# Designing a minibinder against a 4,5-dioxygenase

The target is a 4,5-dioxygenase from Alphaproteobacteria.

Target sequence: MDTVESSVIFGYHAHTNFDLDVRDTAVALREEIGKRFDVTLGRVWDKPVGPHLKPMFQVAFTPEQFDKVVPWLMVNHQGLSIFIHPETGDEVQDHRDNALWINEKIGIDIGGLG

Starting binder: SEELRKMSYSQLVIVLAGMSPEEALKAVEDLIEKADREQEKLFRGVIKDLIEEAIKNGKKAELKADLKELAYI

Structure prediction before any mutation:
Amino acid sequence: MDTVESSVIFGYHAHTNFDLDVRDTAVALREEIGKRFDVTLGRVWDKPVGPHLKPMFQVAFTPEQFDKVVPWLMVNHQGLSIFIHPETGDEVQDHRDNALWINEKIGIDIGGLG
Amino acid sequence: SEELRKMSYSQLVIVLAGMSPEEALKAVEDLIEKADREQEKLFRGVIKDLIEEAIKNGKKAELKADLKELAYI
């Protein structure tokens, strides 16, 4: 079996999707994540951007933070769907093939990666 | 601003490269916020080119993290 080392991953993004009618929940969750963890908070987008199908915000973190951030999101997602993917330098593969979802899988539009 | 949205790709690269990092970031945030889907792809492509050029010229440390966030979603 052909394998690669997980050390090729230099970071992760978690994209929390929301509908505008629960935007305040998404903003509160974003603030809580930033307070608790050593992450980079992206801006809150009130529209779909890139490959994402709903309003969302990005949280970027190093592999060192993965086992702290991701378990907390699994039990604290507030009913929102969270798209998590690695950063390897291959954007298409990272989003399409190597991602995971917390809660409901919404999907992405790979063509939005540009 | 509205003038930036009307520029060609190459004009936009030139204008944004001439701004301070803070000015460029704010201009790009405004462009993407108001863009339709095709315009957004164009603007993110410009940001990726600016980032690649900065790295190529040994100026990676001058890149703002927020600019990378806009380019790589």
């Amino acid at each position: 079996m052909d394998t690669v080392e997980s050390s090729v991953i230099f970071g992760y993004h978690a994209h929390t999707n929301f509908d505008l009618d629960v935007r305040d929940t998404a903003v509160a969750l974003r603030e809580e994540i930033g307070k608790r963890f050593d992450v980079t908070l992206g801006r809150v987008w009130d529209k779909p951007v890139g490959p994402h199908l709903k309003p969302m915000f990005q949280v970027a973190f190093t592999p060192e933070q993965f086992d702290k951030v991701v378990p907390w999101l699994m039990v604290n997602h507030q009913g929102l769907s969270i798209f998590i993917h690695p950063e390897t330098g291959d954007e298409v593969q990272d989003h399409r093939d190597n991602a995971l979802w917390i809660n409901e899988k919404i999907g992405i539009d790979i063509g939005g990666l540009g | 601003s509205e003038e930036l949205r009307k520029m060609s790709y190459s004009q936009l690269v030139i204008v944004l490269a001439g701004m301070s990092p803070e000015e460029a970031l704010k201009a790009v945030e405004d462009l993407i916020e108001k863009a339709d889907r095709e315009q957004e792809k164009l603007f993110r492509g410009v940001i990726k080119d600016l980032i690649e050029e900065a790295i190529k010229n040994g100026k990676k440390a001058e890149l703002k993290a927020d600019l990378k966030e806009l380019a790589y979603i």

All structures and binding effects here are computed, and only experiments could confirm them.

## Trial 1

Is glutamate in place of the binder's Tyr72 predicted to improve on the starting design? No, it is a step backward.

In the binder's tail, Tyr72 rests against target Glu91 and hydrogen-bonds through its backbone to target Gln58. Glutamate gives up both, touching the target's His13 and lying near its Glu87. Repulsion between the two negative charges is a plausible cause.

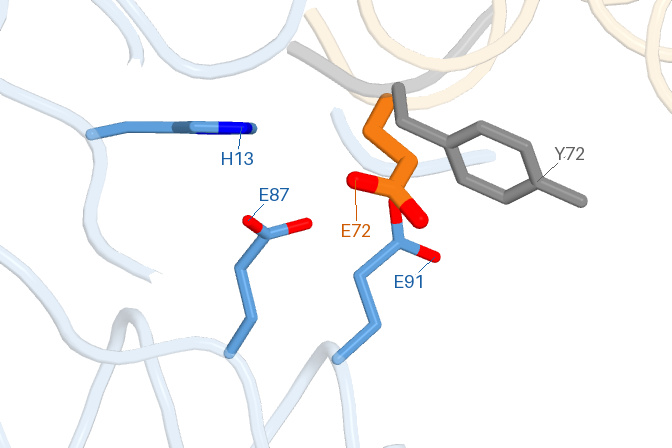
Glutamate in place of Tyr72 near His13, Glu87 and Glu91, with the old side chain gray, the new one orange and target residues blue. The close-ups each come from a single predicted structure, whose polar contacts are dashed; only those that persist from model to model count as bonds in the text.

## Trial 2

Are histidine in place of Arg44 and leucine in place of Lys60 likely to make the binder stickier? Yes, it is predicted to be far stickier, and this becomes the running best.

Arg44, in helix 4, hydrogen-bonds to the backbone of target Gly112 and Leu113. Histidine makes no lasting contact, nor does either residue at position 60 in helix 5. The binder shifts, however: its Ile32 and Glu33 leave target Trp45, Arg43 and Lys47, while its Tyr9 meets target Gly50 and Gly112. The new placement may explain the gain, but neither substitution can be credited alone.

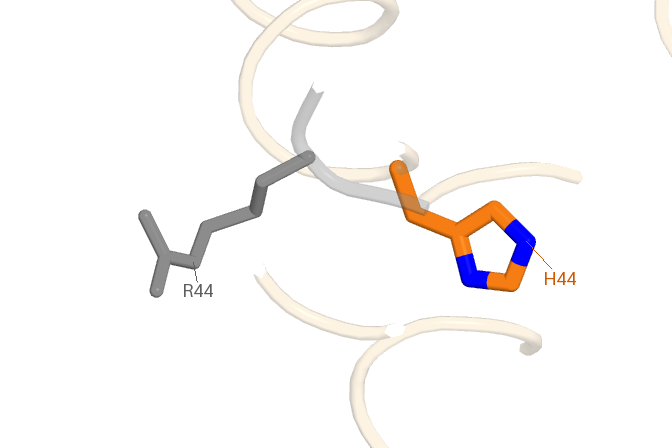
Histidine in place of Arg44, with the old binder laid onto the new pose and no target residue close enough to draw.

## Trial 3

Does the binder hold on more tightly with histidine in place of Phe43, leucine in place of Asp66 and arginine in place of Ile73? Seemingly not; its predicted grip loosens greatly.

In helix 4, histidine hydrogen-bonds to target Gly50 but loses phenylalanine's contact with target Val49. In helix 5, leucine cannot keep Asp66's salt bridge to target Arg43. At the chain's end, arginine abandons isoleucine's nonpolar contacts with target Trp45, Val49 and Met56. Any of these losses could matter.

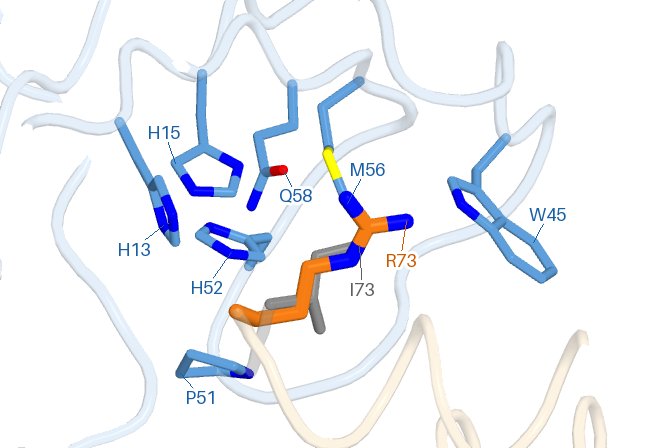
Arginine in place of Ile73, with target residues including His13, His15, Trp45, His52 and Met56.

## Trial 4

Is glutamine in place of Ile73 a favorable change? Yes, it is predicted to be favorable, and it joins the running best.

Isoleucine's backbone hydrogen-bonds to target His15 and His52. With glutamine, the backbone reaches target His13, His15, His85 and His95, and the side chain bonds to His52. A neutral, polar residue seems to suit this histidine cluster, even at the cost of isoleucine's nonpolar contacts. Binder Tyr9 also gains a hydrogen bond to target Asp109.

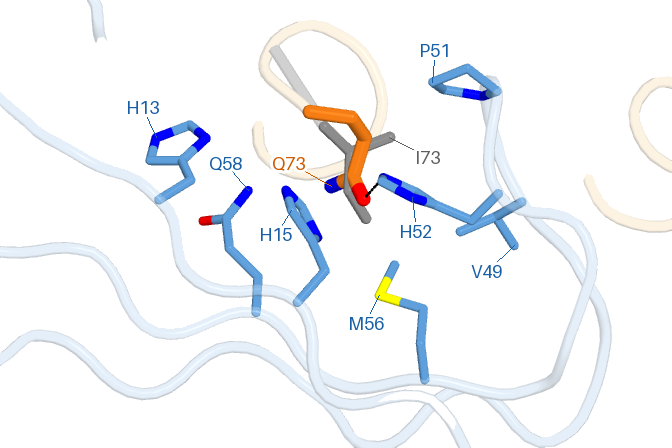
Glutamine in place of Ile73, with target residues including His13, His15, His52 and Met56.

## Trial 5

Would alanine in place of Val15, isoleucine in place of Leu42 and arginine in place of His44 strengthen the grip? No, they are predicted to weaken it sharply.

Position 15 in helix 2 and position 42 in helix 4 stay clear of the target before and after. Arg44 recovers its hydrogen bonds to target Gly112 and Leu113, but the binder sits differently. The smaller alanine might disturb the binder's own packing, though the contacts cannot establish that.

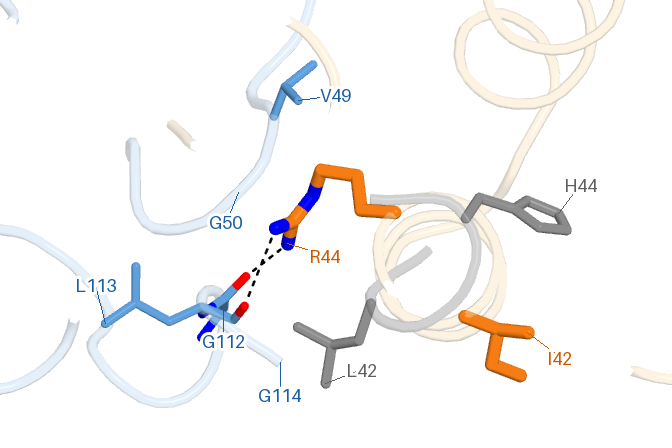
Arginine in place of His44 and isoleucine in place of Leu42, with the old binder laid onto the new pose, near target Val49, Gly50, Gly112 and Leu113.

## Trial 6

Are methionine in place of Arg37, methionine in place of Phe43 and isoleucine in place of Val46 predicted to be an improvement? No, they are a large step backward.

Arg37, in the loop before helix 4, forms a salt bridge with target Asp109 and a hydrogen bond to target Gly111. Uncharged methionine makes neither. Met43 leaves target Val49 and Gly50, merely grazing Gly112, while Ile46 keeps target Val49 but loses Trp45 and Lys47. Both charge pairing and nonpolar fit appear to suffer.

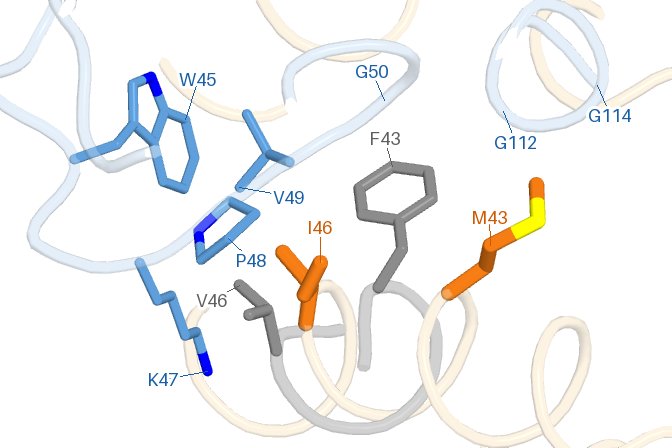
Isoleucine in place of Val46 and methionine in place of Phe43, with target residues including Trp45, Lys47, Val49 and Gly50.

## Trial 7

Is isoleucine in place of Leu42, on its own, likely to make the binder stickier? No, predicted binding is about unchanged, so the running best stands.

Isoleucine reaches target Pro48, which leucine does not, while binder Asp66 fits less closely against target Arg43. This substitution alone evidently does not account for the drop in trial 5.

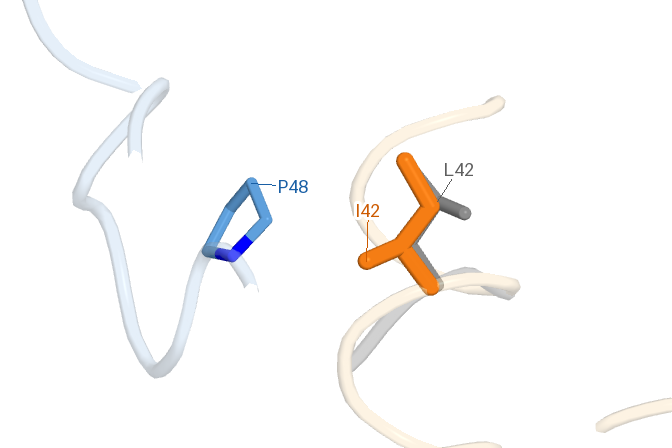
Isoleucine in place of Leu42, beside target Pro48.

## Trial 8

Does the binder hold on more tightly with isoleucine in place of Leu70? Seemingly not; the modelled grip loosens.

Both residues lie against target Trp45 and Val49 from helix 5. However, binder Val46 loses touch with target Val49, and binder Asp66 draws back from target Arg43. Isoleucine branches closer to the backbone, which may unsettle its neighbors.

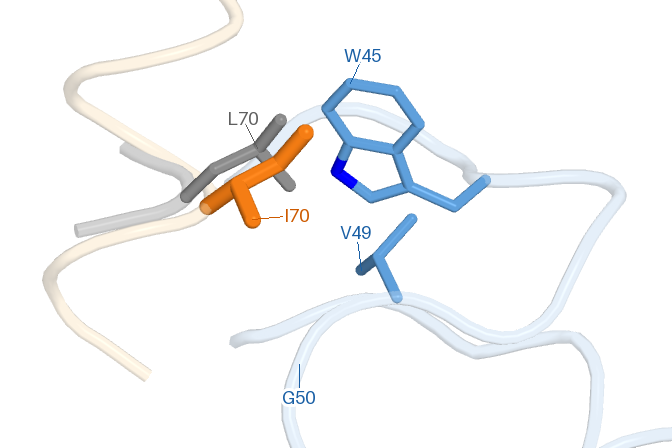
Isoleucine in place of Leu70, near target Trp45, Val49 and Gly50.

## Trial 9

Is proline in place of Glu38 a favorable change? It is predicted to be neutral, and is not kept.

Neither residue makes a lasting contact with the target. Position 38 begins helix 4, and proline is often tolerated at the start of a helix.

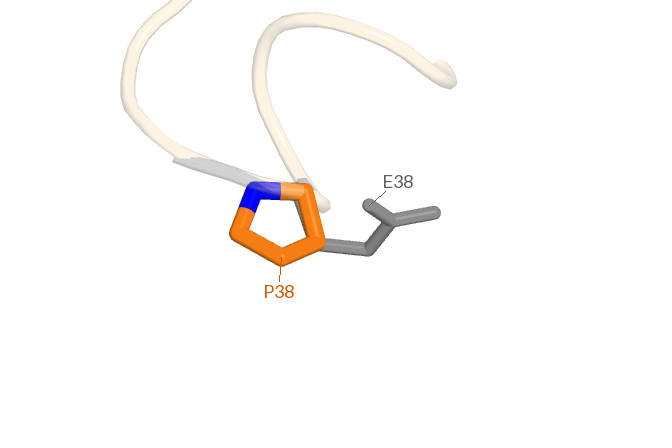
Proline in place of Glu38, with no target residue close enough to draw.

## Trial 10

Would proline in place of Glu38, isoleucine in place of Leu42 and arginine in place of His44 together strengthen the grip? Yes, they strengthen predicted binding, and all three are carried forward.

Ile42 again meets target Pro48, while positions 38 and 44 stay off the target. Binder Gln39 gains hydrogen bonds to the backbone of target Pro48 and Gly50, and binder Arg37 settles against target Asp109. The first two substitutions were neutral singly, so the gain may come from arginine or from the combination. Arg44 is clearly not a liability in every setting.

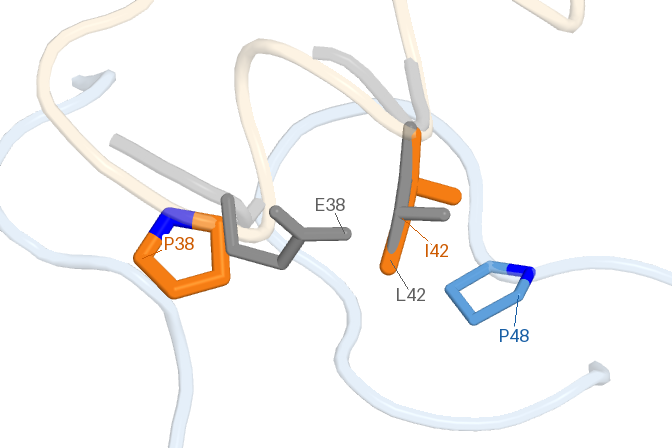
Isoleucine in place of Leu42 and proline in place of Glu38, with target Pro48.

## Trial 11

Is phenylalanine in place of Tyr72 predicted to improve on the running best? No, the two are roughly equal, and tyrosine stays.

The backbone hydrogen bond to target Gln58 survives, although binder Gln73 loses its bond to target His52. Tyrosine's hydroxyl appears dispensable.

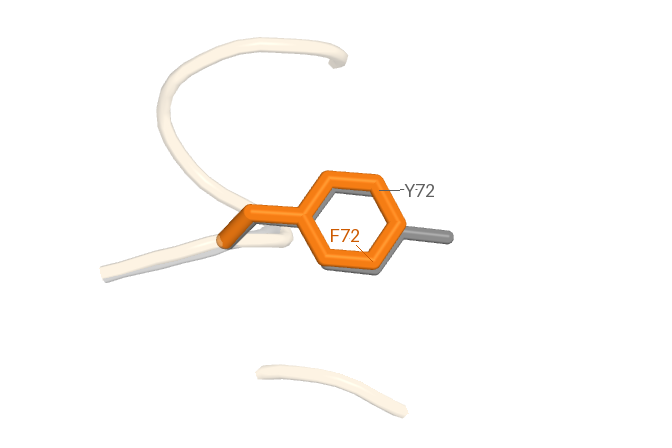
Phenylalanine in place of Tyr72, with no target residue close enough to draw.

## Trial 12

Are valine in place of Arg37, tyrosine in place of Asp66 and aspartate in place of Glu69 likely to make the binder stickier? No, it is predicted to be far less sticky.

The variant cannot be placed reliably, so its contacts are unknown. It removes the charges that pair with target Asp109 and Arg43. It also shortens Glu69, which hydrogen-bonds from helix 5 to target Trp45 and the backbone of Arg43. Disturbing both ends of the interface may be too much.

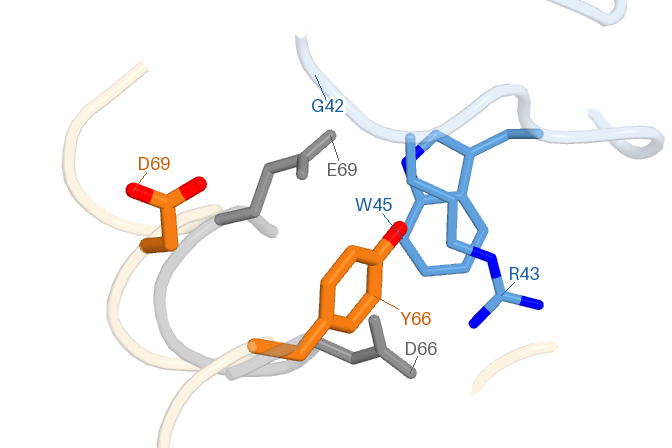
Aspartate in place of Glu69 and tyrosine in place of Asp66, laid onto the earlier pose beside target Gly42, Arg43 and Trp45.

## Trial 13

Does the binder hold on more tightly with arginine in place of Tyr72? Seemingly not; the predicted grip stays similar, and tyrosine remains.

Arginine keeps the backbone bond to target Gln58 and adds a salt bridge with Glu87, the target residue that glutamate faced in trial 1. Binder Gln73 meanwhile loses its hold on target His13 and His52, perhaps cancelling the benefit.

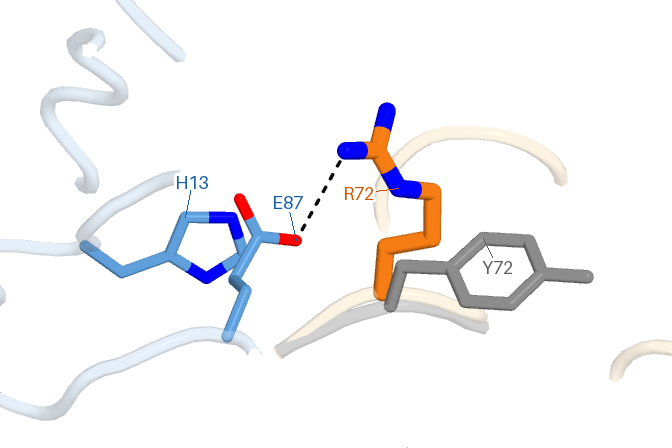
Arginine in place of Tyr72, near target His13 and Glu87.

## Trial 14

Are glutamate in place of Gln39 and lysine in place of Val46 favorable changes? No, together they are predicted to be highly unfavorable.

No dependable binding arrangement emerges, so the running best must supply the clues. There, Gln39 hydrogen-bonds to the backbone of target Pro48, Gly50 and His52. Glutamate cannot donate such bonds and would bring negative charge near target Asp109. Lysine would put positive charge where Val46 nestles against target Trp45, Lys47 and Val49.

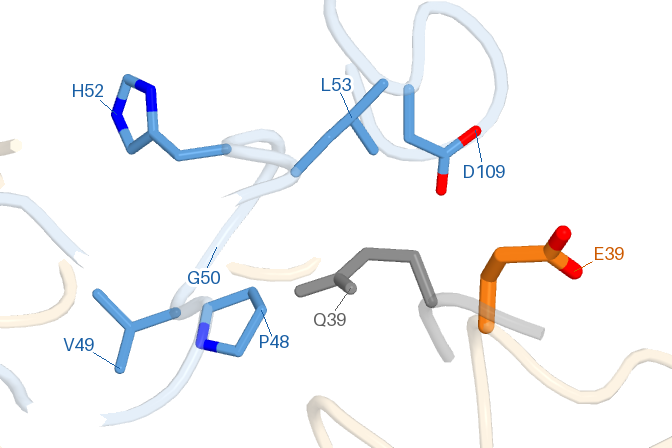
Glutamate in place of Gln39, laid onto the earlier pose near target Pro48, Gly50, His52 and Asp109.

## Trial 15

Would serine in place of Arg37, lysine in place of Gln39 and aspartate in place of Glu40 strengthen the grip? No, the computed grip is much weaker.

Serine loses the salt bridge to target Asp109. Lysine keeps only the Gly50 bond from glutamine's network with the target backbone. Where Glu40 just brushes target Asp109, aspartate sets a like charge close to it. This acidic spot thus trades attraction for probable repulsion.

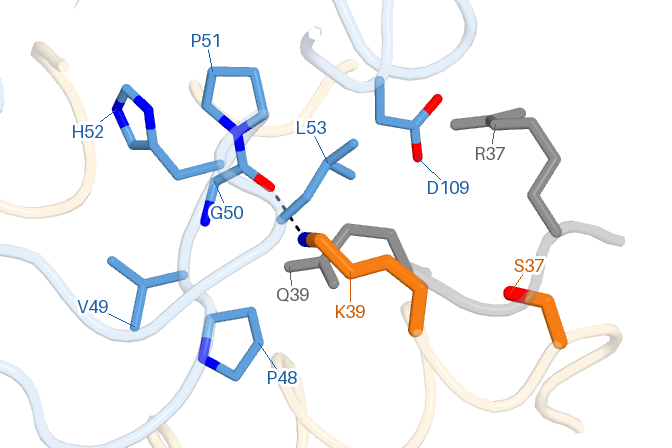
Lysine in place of Gln39 and serine in place of Arg37, with target residues including Pro48, Gly50, His52 and Asp109.

## Trial 16

Are glutamate in place of Arg37, methionine in place of Ile42 and glutamine in place of Phe43 predicted to be an improvement? No, they are a major step backward.

Glutamate reverses the charge and loses target Asp109 and Gly111. Methionine scarcely reaches target Pro48. Glutamine keeps phenylalanine's target partners, Val49 and Gly50, and adds a hydrogen bond, but binder Ser8 and Tyr9 lose contacts. Charge reversal is a reasonable suspect, though untested alone.

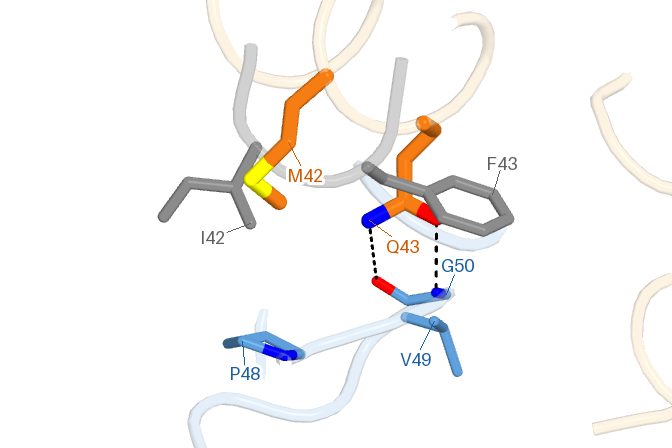
Glutamine in place of Phe43 and methionine in place of Ile42, near target Pro48, Val49 and Gly50.

## What this target wants from a binder

The best design comes from trial 10 and is predicted to bind far better than the start. It carries Pro38, Ile42, Leu60 and Gln73, with position 44 back to arginine.

Final binder: SEELRKMSYSQLVIVLAGMSPEEALKAVEDLIEKADRPQEKIFRGVIKDLIEEAIKNGKLAELKADLKELAYQ

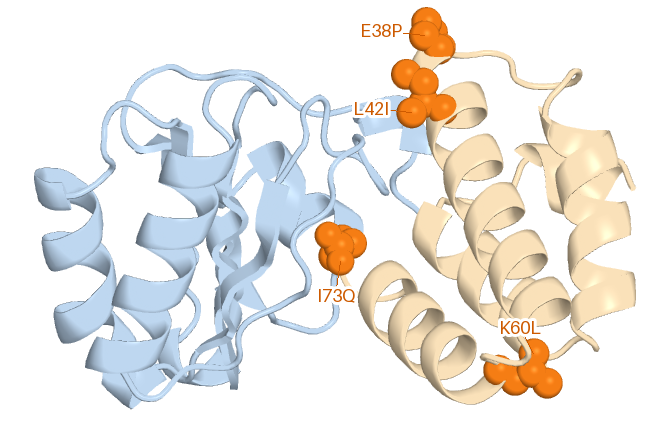
The final complex, with the target pale blue, the binder pale orange and side chains that differ from the start as orange spheres.

The predictions favor a nonpolar center, with binder Ile42, Phe43, Val46, Leu50 and Leu70 covering the target loop from Trp45 to Gly50. Shape counts, since even isoleucine at position 70 fares worse.

Around that center, they favor matched charges: binder Arg37 with target Asp109, Asp49 with Lys47, and Asp66 with Arg43. Hydrogen bonds complete the fit, from binder Gln39 to the target loop's backbone, Tyr9 to Asp109 and Gly112, Glu69 to Trp45, and the terminal Gln73 to the histidine cluster. Position 72 accepts an aromatic or positive side chain.

The predictions argue against glutamate at position 72, near target Glu87. They also argue against replacing binder Arg37, Gln39, Phe43, Val46 or Asp66, although those positions were changed only in combinations, so their individual importance remains an inference.